Side-chain changes in a nanobody designed against a Coriobacteriia nucleotidyltransferase domain-containing protein

The starting design is a 115-residue nanobody that sits against a short stretch of its target, a nucleotidyltransferase domain-containing protein from Coriobacteriia, where an acidic helix runs into a loop and then a strand. All structures and effects on binding described here come from computation, and none was measured.

Target sequence: MENTGIKQSVLESIVECARRHGLARVVLFGSRARGSHRPKSDIDLALAGGDQTRFVLDLEEEAPTLLRFDFVNLDGPASPELLARIQTDGKVLYEEAR

Starting nanobody, numbered sequentially rather than by an antibody scheme: QVQLVESGGALVQPGGSLRLSCAASGFTFRDRSTRWYRQAPGKEREWVAGMYKGDGRTSYEDSVKGRFTISRDDARNTVYLQMNSLKPEDTAVYYCNVRIGRDYWGQGTQVTVSS

Predicted structure:
């Protein structure tokens, strides 16, 4: 997961939290997925499945970073523009095993 | 009002030990994940250790694993950082932190490890 500016410990926290709350998928999007971020840019995550409410609350408190997260619920209504950006730029961080 | 107060920082020799305390008001540590950060002169604040709400699982930055231990005393609403085998590179101001919508910080406590 190079050129995202996200430390491995933070990526591991995202994955562990996603697994704990039964998420189906977590996708990084936005400037960090494109490699155009600033050092303090938010971490933009698109979420599918699972207990997203618990995931969001826990990750915000637990992650070893001072960066902010921004979340999109892929199971809910989202603009076609946003979905297209996620599909174009997105990098899958976590996907549940089948 | 959320408040955090760190204490216990001191000057110690290499190889020594310290225990830092973080007392809280306005919330209960049992219900919130807590993190310790430190900031050395001329450097950015860096994450040191965390304790997760609920099961109290802990995690540590690689350079402190095996030497530092985070713990919690629910009766005193206090979180601790036990620091063993201290090295000069551990010299920093240590902060406890919670993120409840926004980041809350204490004023910090200075740890100096020097001969």
């Amino acid at each position: 997961m190079e050129n995202t500016g996200i430390k491995q410990s933070v990526l591991e926290s995202i994955v562990e939290c996603a697994r704990r709350h039964g998420l189906a998928r977590v996708v990084l999007f936005g400037s960090r997925a494109r490699g155009s971020h600033r050092p303090k840019s938010d971490i933009d995550l698109a979420l599918a499945g699972g207990d997203q409410t618990r995931f969001v609350l826990d990750l915000e408190e637990e992650a070893p970073t001072l960066l902010r997260f921004d979340f999109v619920n892929l199971d809910g209504p989202a603009s076609p523009e946003l979905l297209a950006r996620i599909q174009t730029d997105g990098k899958v961080l976590y996907e549940e095993a089948r | 009002q959320v408040q955090l107060v760190e204490s216990g920082g001191a000057l110690v020799q290499p190889g020594g030990s310290l225990r830092l305390s973080c007392a809280a008001s306005g919330f209960t540590f049992r219900d919130r994940s807590t993190r310790w950060y430190r900031q050395a002169p001329g450097k950015e604040r860096e994450w040191v250790a965390g304790m997760y709400k609920g099961d109290g699982r802990t995690s540590y930055e690689d350079s402190v694993k095996g030497r530092f231990t985070i713990s919690r005393d629910d009766a005193r609403n206090t979180v601790y950082l036990q620091m063993n085998s201290l090295k000069p590179e551990d010299t920093a101001v240590y902060y406890c932190n919670v993120r409840i919508g926004r980041d809350y910080w204490g004023q910090g406590t200075q740890v100096t490890v020097s001969s």

The binder's R32 and S33 (CDR1) and Y52 and K53 (CDR2) face the target's D58, E61 and E62, while its R57 (CDR2) lies near target R20. The target's loop, A63 to L67, meets R35 (CDR1), R99 (CDR3) and framework residues Y37, W47 and W105. CDR3 also reaches the target's strand at R68. Each step changes the baseline, the best design so far, and is compared with it.

1. Y52F/R57S alters CDR2, where Y52 packs against target E62 and R57 sits near the like charge of target R20. The variant ranks far worse and has no reliable pose. Relieving a possible repulsion is not enough, and the two changes cannot be separated here.

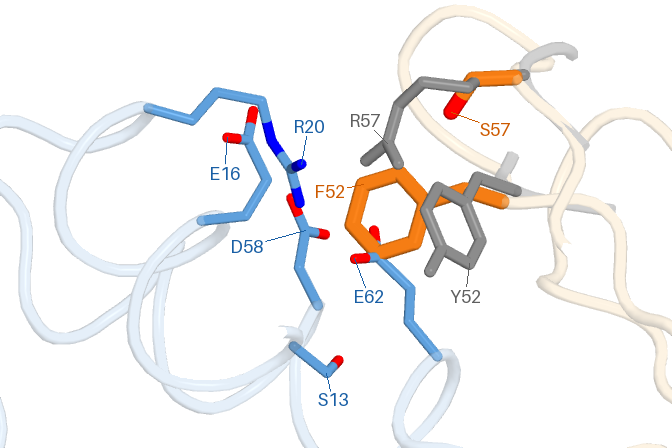
Y52F/R57S overlaid on the baseline pose, with old side chains in gray, new ones in orange and target residues, including E16, R20 and E62, in blue. Here and below, any dashes link polar atoms that lie close in one sampled model; the text follows the consensus of the predictions, so the two can differ.

2. In the baseline, S33 packs against target E61 and E62 and hydrogen-bonds to E61 through its backbone, while R35 bonds to the backbone of target A63 and T65. With S33D/R35A, predicted binding is much weaker, and the model cannot place the binder confidently. Aspartate may be repelled by the glutamates, and alanine cannot replace arginine's hydrogen bonds.

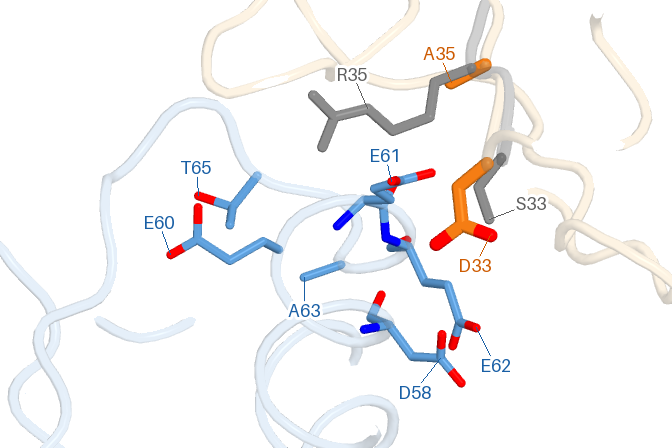
S33D/R35A overlaid on the baseline pose near target E61, E62, A63 and T65.

3. R32N/R35W replaces the arginines that form a salt bridge with target E61 and bond to the target's loop. The modelled interface deteriorates. N32 finds no steady partner, W35 packs on target E62, and the pose shifts. Binder S33 loses its contacts, and new ones, such as a salt bridge from framework E44 to target K40, apparently fail to compensate.

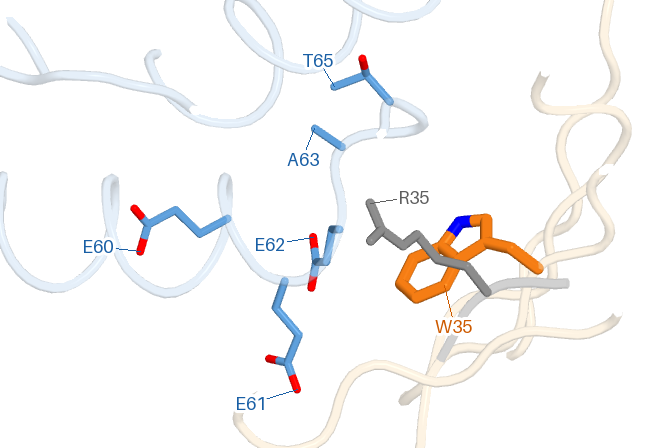
R35W beside target E61, E62, A63 and T65.

4. R32H/Y52F changes the residues that pair with target E61 and pack on target E62. This design ranks higher and becomes the baseline. H32 hydrogen-bonds to E61 and packs against it, while F52 keeps the contact with E62, which binder S33 loses. A ring without a hydroxyl seems sufficient at 52, although neither change can take the credit alone.

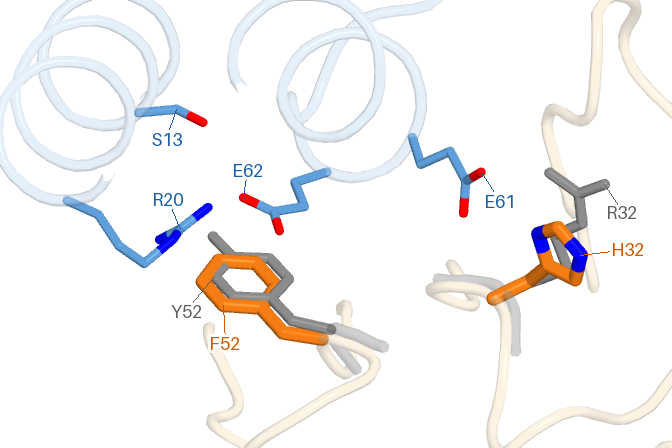
R32H/Y52F with target R20, E61 and E62.

5. In CDR3, R99 bonds to the backbone of target L66 and L67 and packs on target E60 and R68, whereas D103 only grazes L66 and R68. R99S/D103G is far less likely to bind, by the model, and yields no dependable pose. Losing the well-connected arginine is the likelier cause, though glycine could also loosen CDR3.

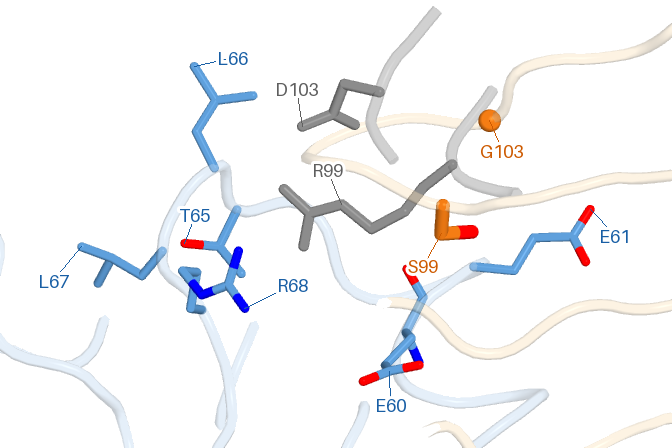
R99S/D103G near target E60, L66, L67 and R68.

6. R35I/F52H exchanges the arginine bonded to target A63 and T65 and the ring lying on target E62. Predicted binding weakens sharply, leaving the pose uncertain. Isoleucine has no side-chain hydrogen-bond donor and histidine is smaller and more polar than phenylalanine, so either could contribute.

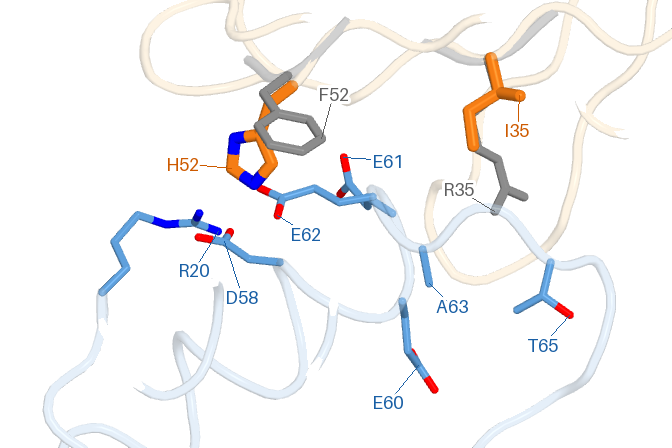
R35I/F52H overlaid on the baseline pose near target E62, A63 and T65.

7. R35F alone replaces the side chain bonded to the backbone of target A63 and T65. The variant ranks lower. F35 packs on target E62, much as tryptophan did, and binder R99 moves its backbone bonds from target L66 and L67 to E60 and T65. Aromatic packing appears to be a poor substitute for arginine's hold on the loop.

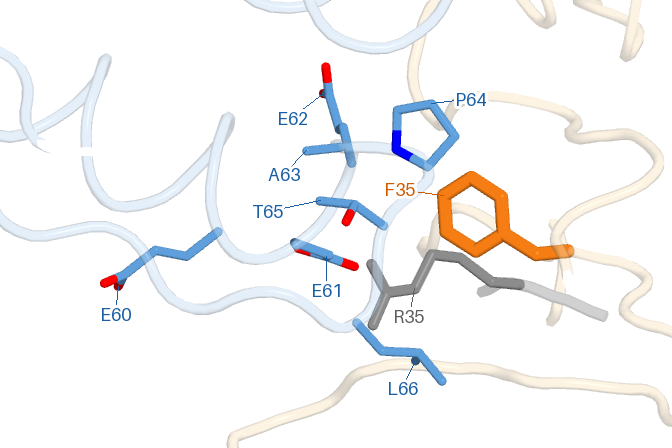
R35F beside target E62, A63 and T65.

8. R35S/F52A shortens both the arginine that reaches the target's loop and the residue that covers target E62. The modelled interface deteriorates severely, and no convincing pose emerges. Serine is probably too short to reach the backbone, and alanine offers little packing surface.

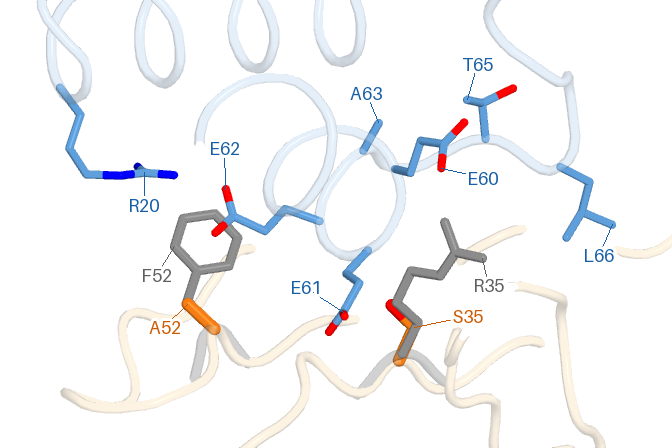
R35S/F52A overlaid on the baseline pose near target E62, A63 and T65.

9. In the current baseline, R57 forms a salt bridge with target E16 while remaining close to target R20. R57S by itself ranks far lower, without a trustworthy pose. The arginine's attraction to nearby acidic groups seems to outweigh any repulsion, and its loss could account for step 1.

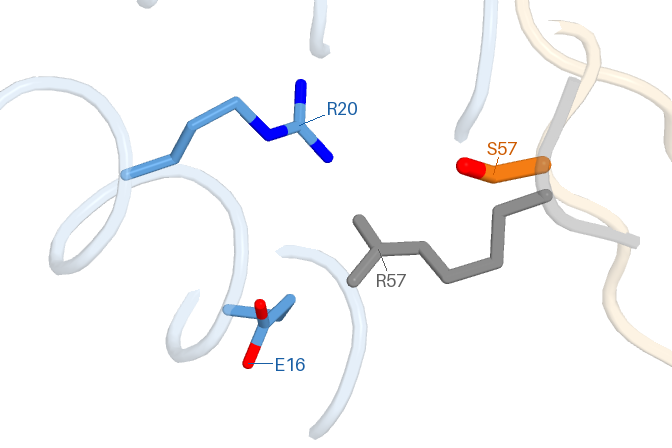
R57S with target E16 and R20.

10. R35F/R57S replaces both the arginine bonded to the target's loop and the one paired with target E16. Predicted binding is much weaker, and the binder's placement is unresolved. This agrees with the separate effects of the two changes.

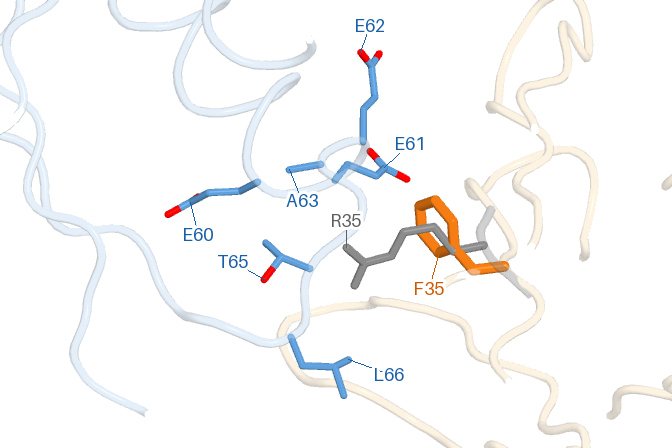
R35F near target E62, A63 and T65.

11. R99Y/G101P changes the CDR3 residues that bond to the backbone of target L66 and L67 and to target R68. By the model, the variant is much less likely to bind, and its pose is unreliable. Tyrosine lacks arginine's multiple donors, while proline has no backbone NH and restricts the chain, so both contacts may suffer.

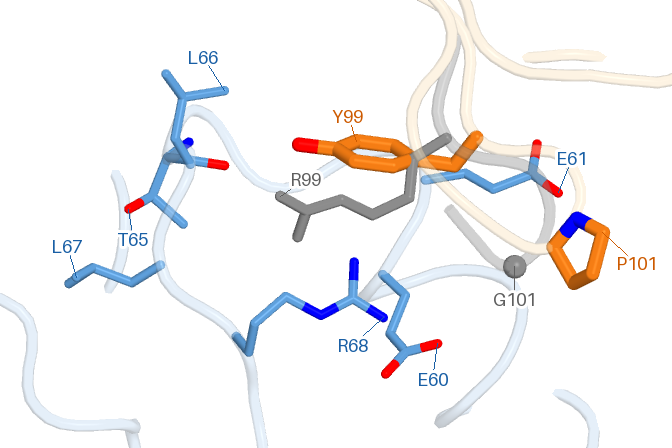
R99Y/G101P overlaid on the baseline pose near target L66, L67 and R68.

12. R35F/R57K again replaces the loop-contacting arginine, now with lysine at the position that pairs with target E16. The design ranks far worse and cannot be placed with confidence. Because R35F alone costs less, positive charge at 57 appears insufficient, although lysine is tested only in this combination.

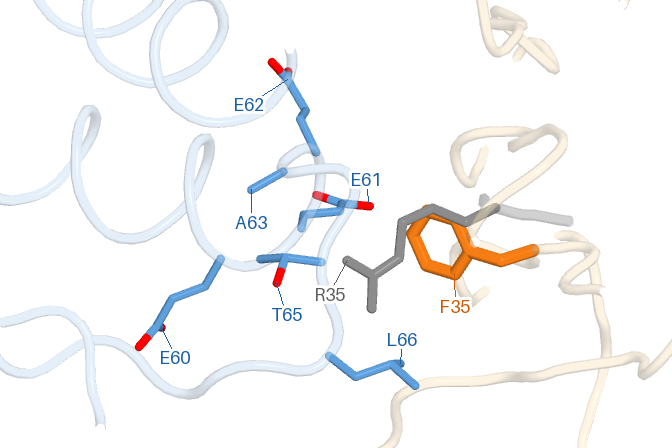
R35F with target E61, E62, A63 and T65.

13. K53G removes a CDR2 side chain that forms a salt bridge with target D58. The modelled interface improves, and the change is carried forward. G53 makes no steady contact, but binder R57 now packs on target R20 and forms a salt bridge with target E62. Glycine may let CDR2 settle more favorably, an indirect gain worth more than the lost ion pair.

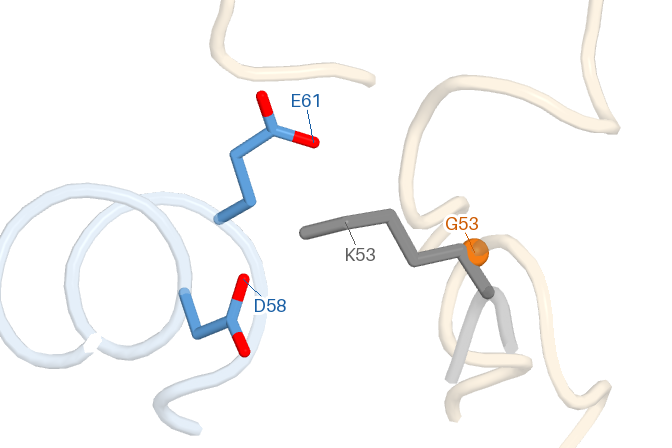
K53G near target D58 and E61.

14. H32 packs against target E61 and hydrogen-bonds to it. With H32K, predicted binding is far weaker and no clear pose remains. The contacts do not explain this, since lysine should complement glutamate and the starting design has a positive residue here too.

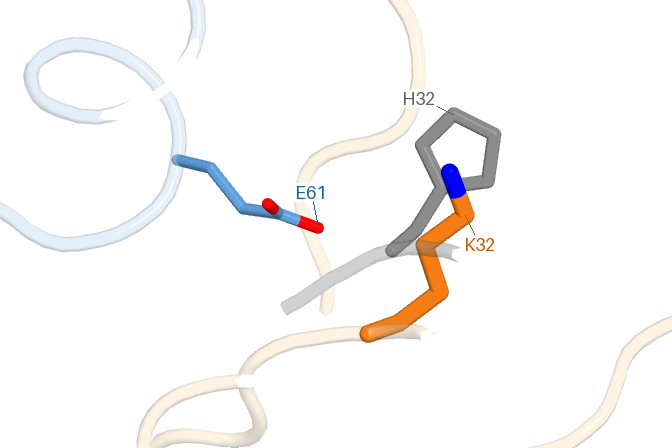
H32K beside target E61.

15. T28I/H32R changes a CDR1 threonine with no steady target contact and the histidine that meets target E61. The variant ranks about the same, so the baseline is kept. I28 also lacks a steady partner, while R32 restores the salt bridge to E61. Histidine and arginine seem comparable here, which hints that Y52F drove the gain in step 4, though the other differences leave this uncertain.

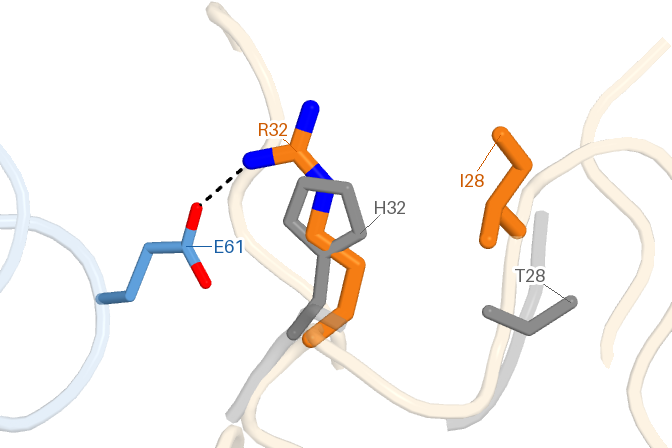
T28I/H32R with target E61.

16. R99K changes the residue that bonds to the backbone of target L66 and L67 and packs on L66 and R68. The modelled interface deteriorates greatly. K99 merely brushes target E60 and E61, and binder G101 loses its bond to target R68. As the charge is unchanged, arginine's flat, branched hydrogen-bonding group is probably what matters.

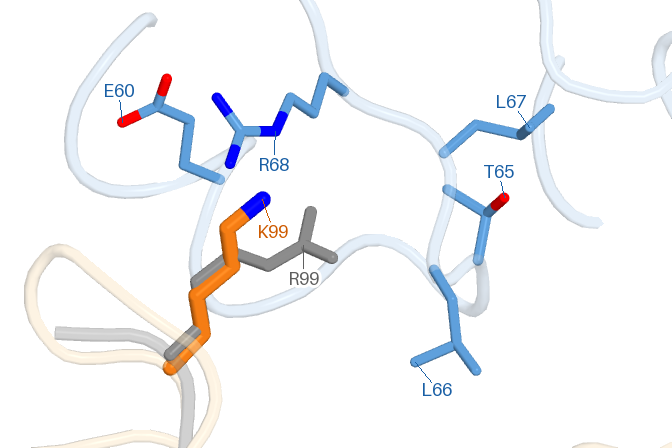
R99K near target E60, L66, L67 and R68.

The best design carries R32H/Y52F/K53G. It ranks far better than the start, and its predicted interface is moderately confident.

Final sequence: QVQLVESGGALVQPGGSLRLSCAASGFTFRDHSTRWYRQAPGKEREWVAGMFGGDGRTSYEDSVKGRFTISRDDARNTVYLQMNSLKPEDTAVYYCNVRIGRDYWGQGTQVTVSS

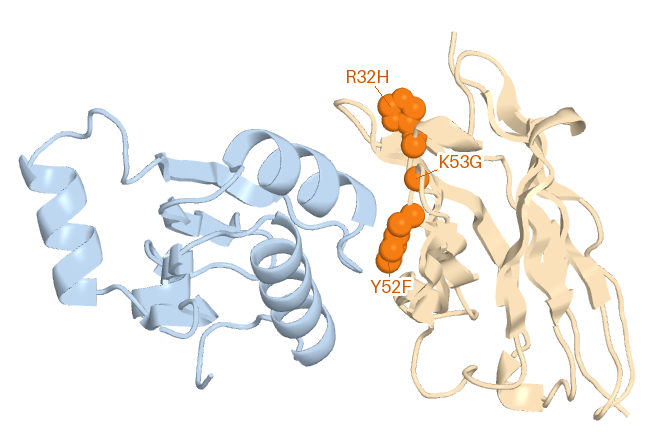
The final complex, with the target in pale blue, the binder in pale orange and side chains that differ from the start as orange spheres.

Against this target, the predictions favor arginines at binder positions 35 and 99, where they bond to the backbone of the target's loop, and at 57, where the side chain can reach target E16 or E62. They favor histidine or arginine at 32 against target E61, phenylalanine at 52 against target E62, and glycine over lysine at 53. Binder S33 and G101 add backbone bonds, and framework Y37, W47 and W105 cover target P64 and L66, although none of these is tested alone. The changes to avoid, by the model, are small or hydrophobic residues at 35, serine at 57, and lysine at 32, 99 and probably 57, where a positive charge alone does not appear to be enough.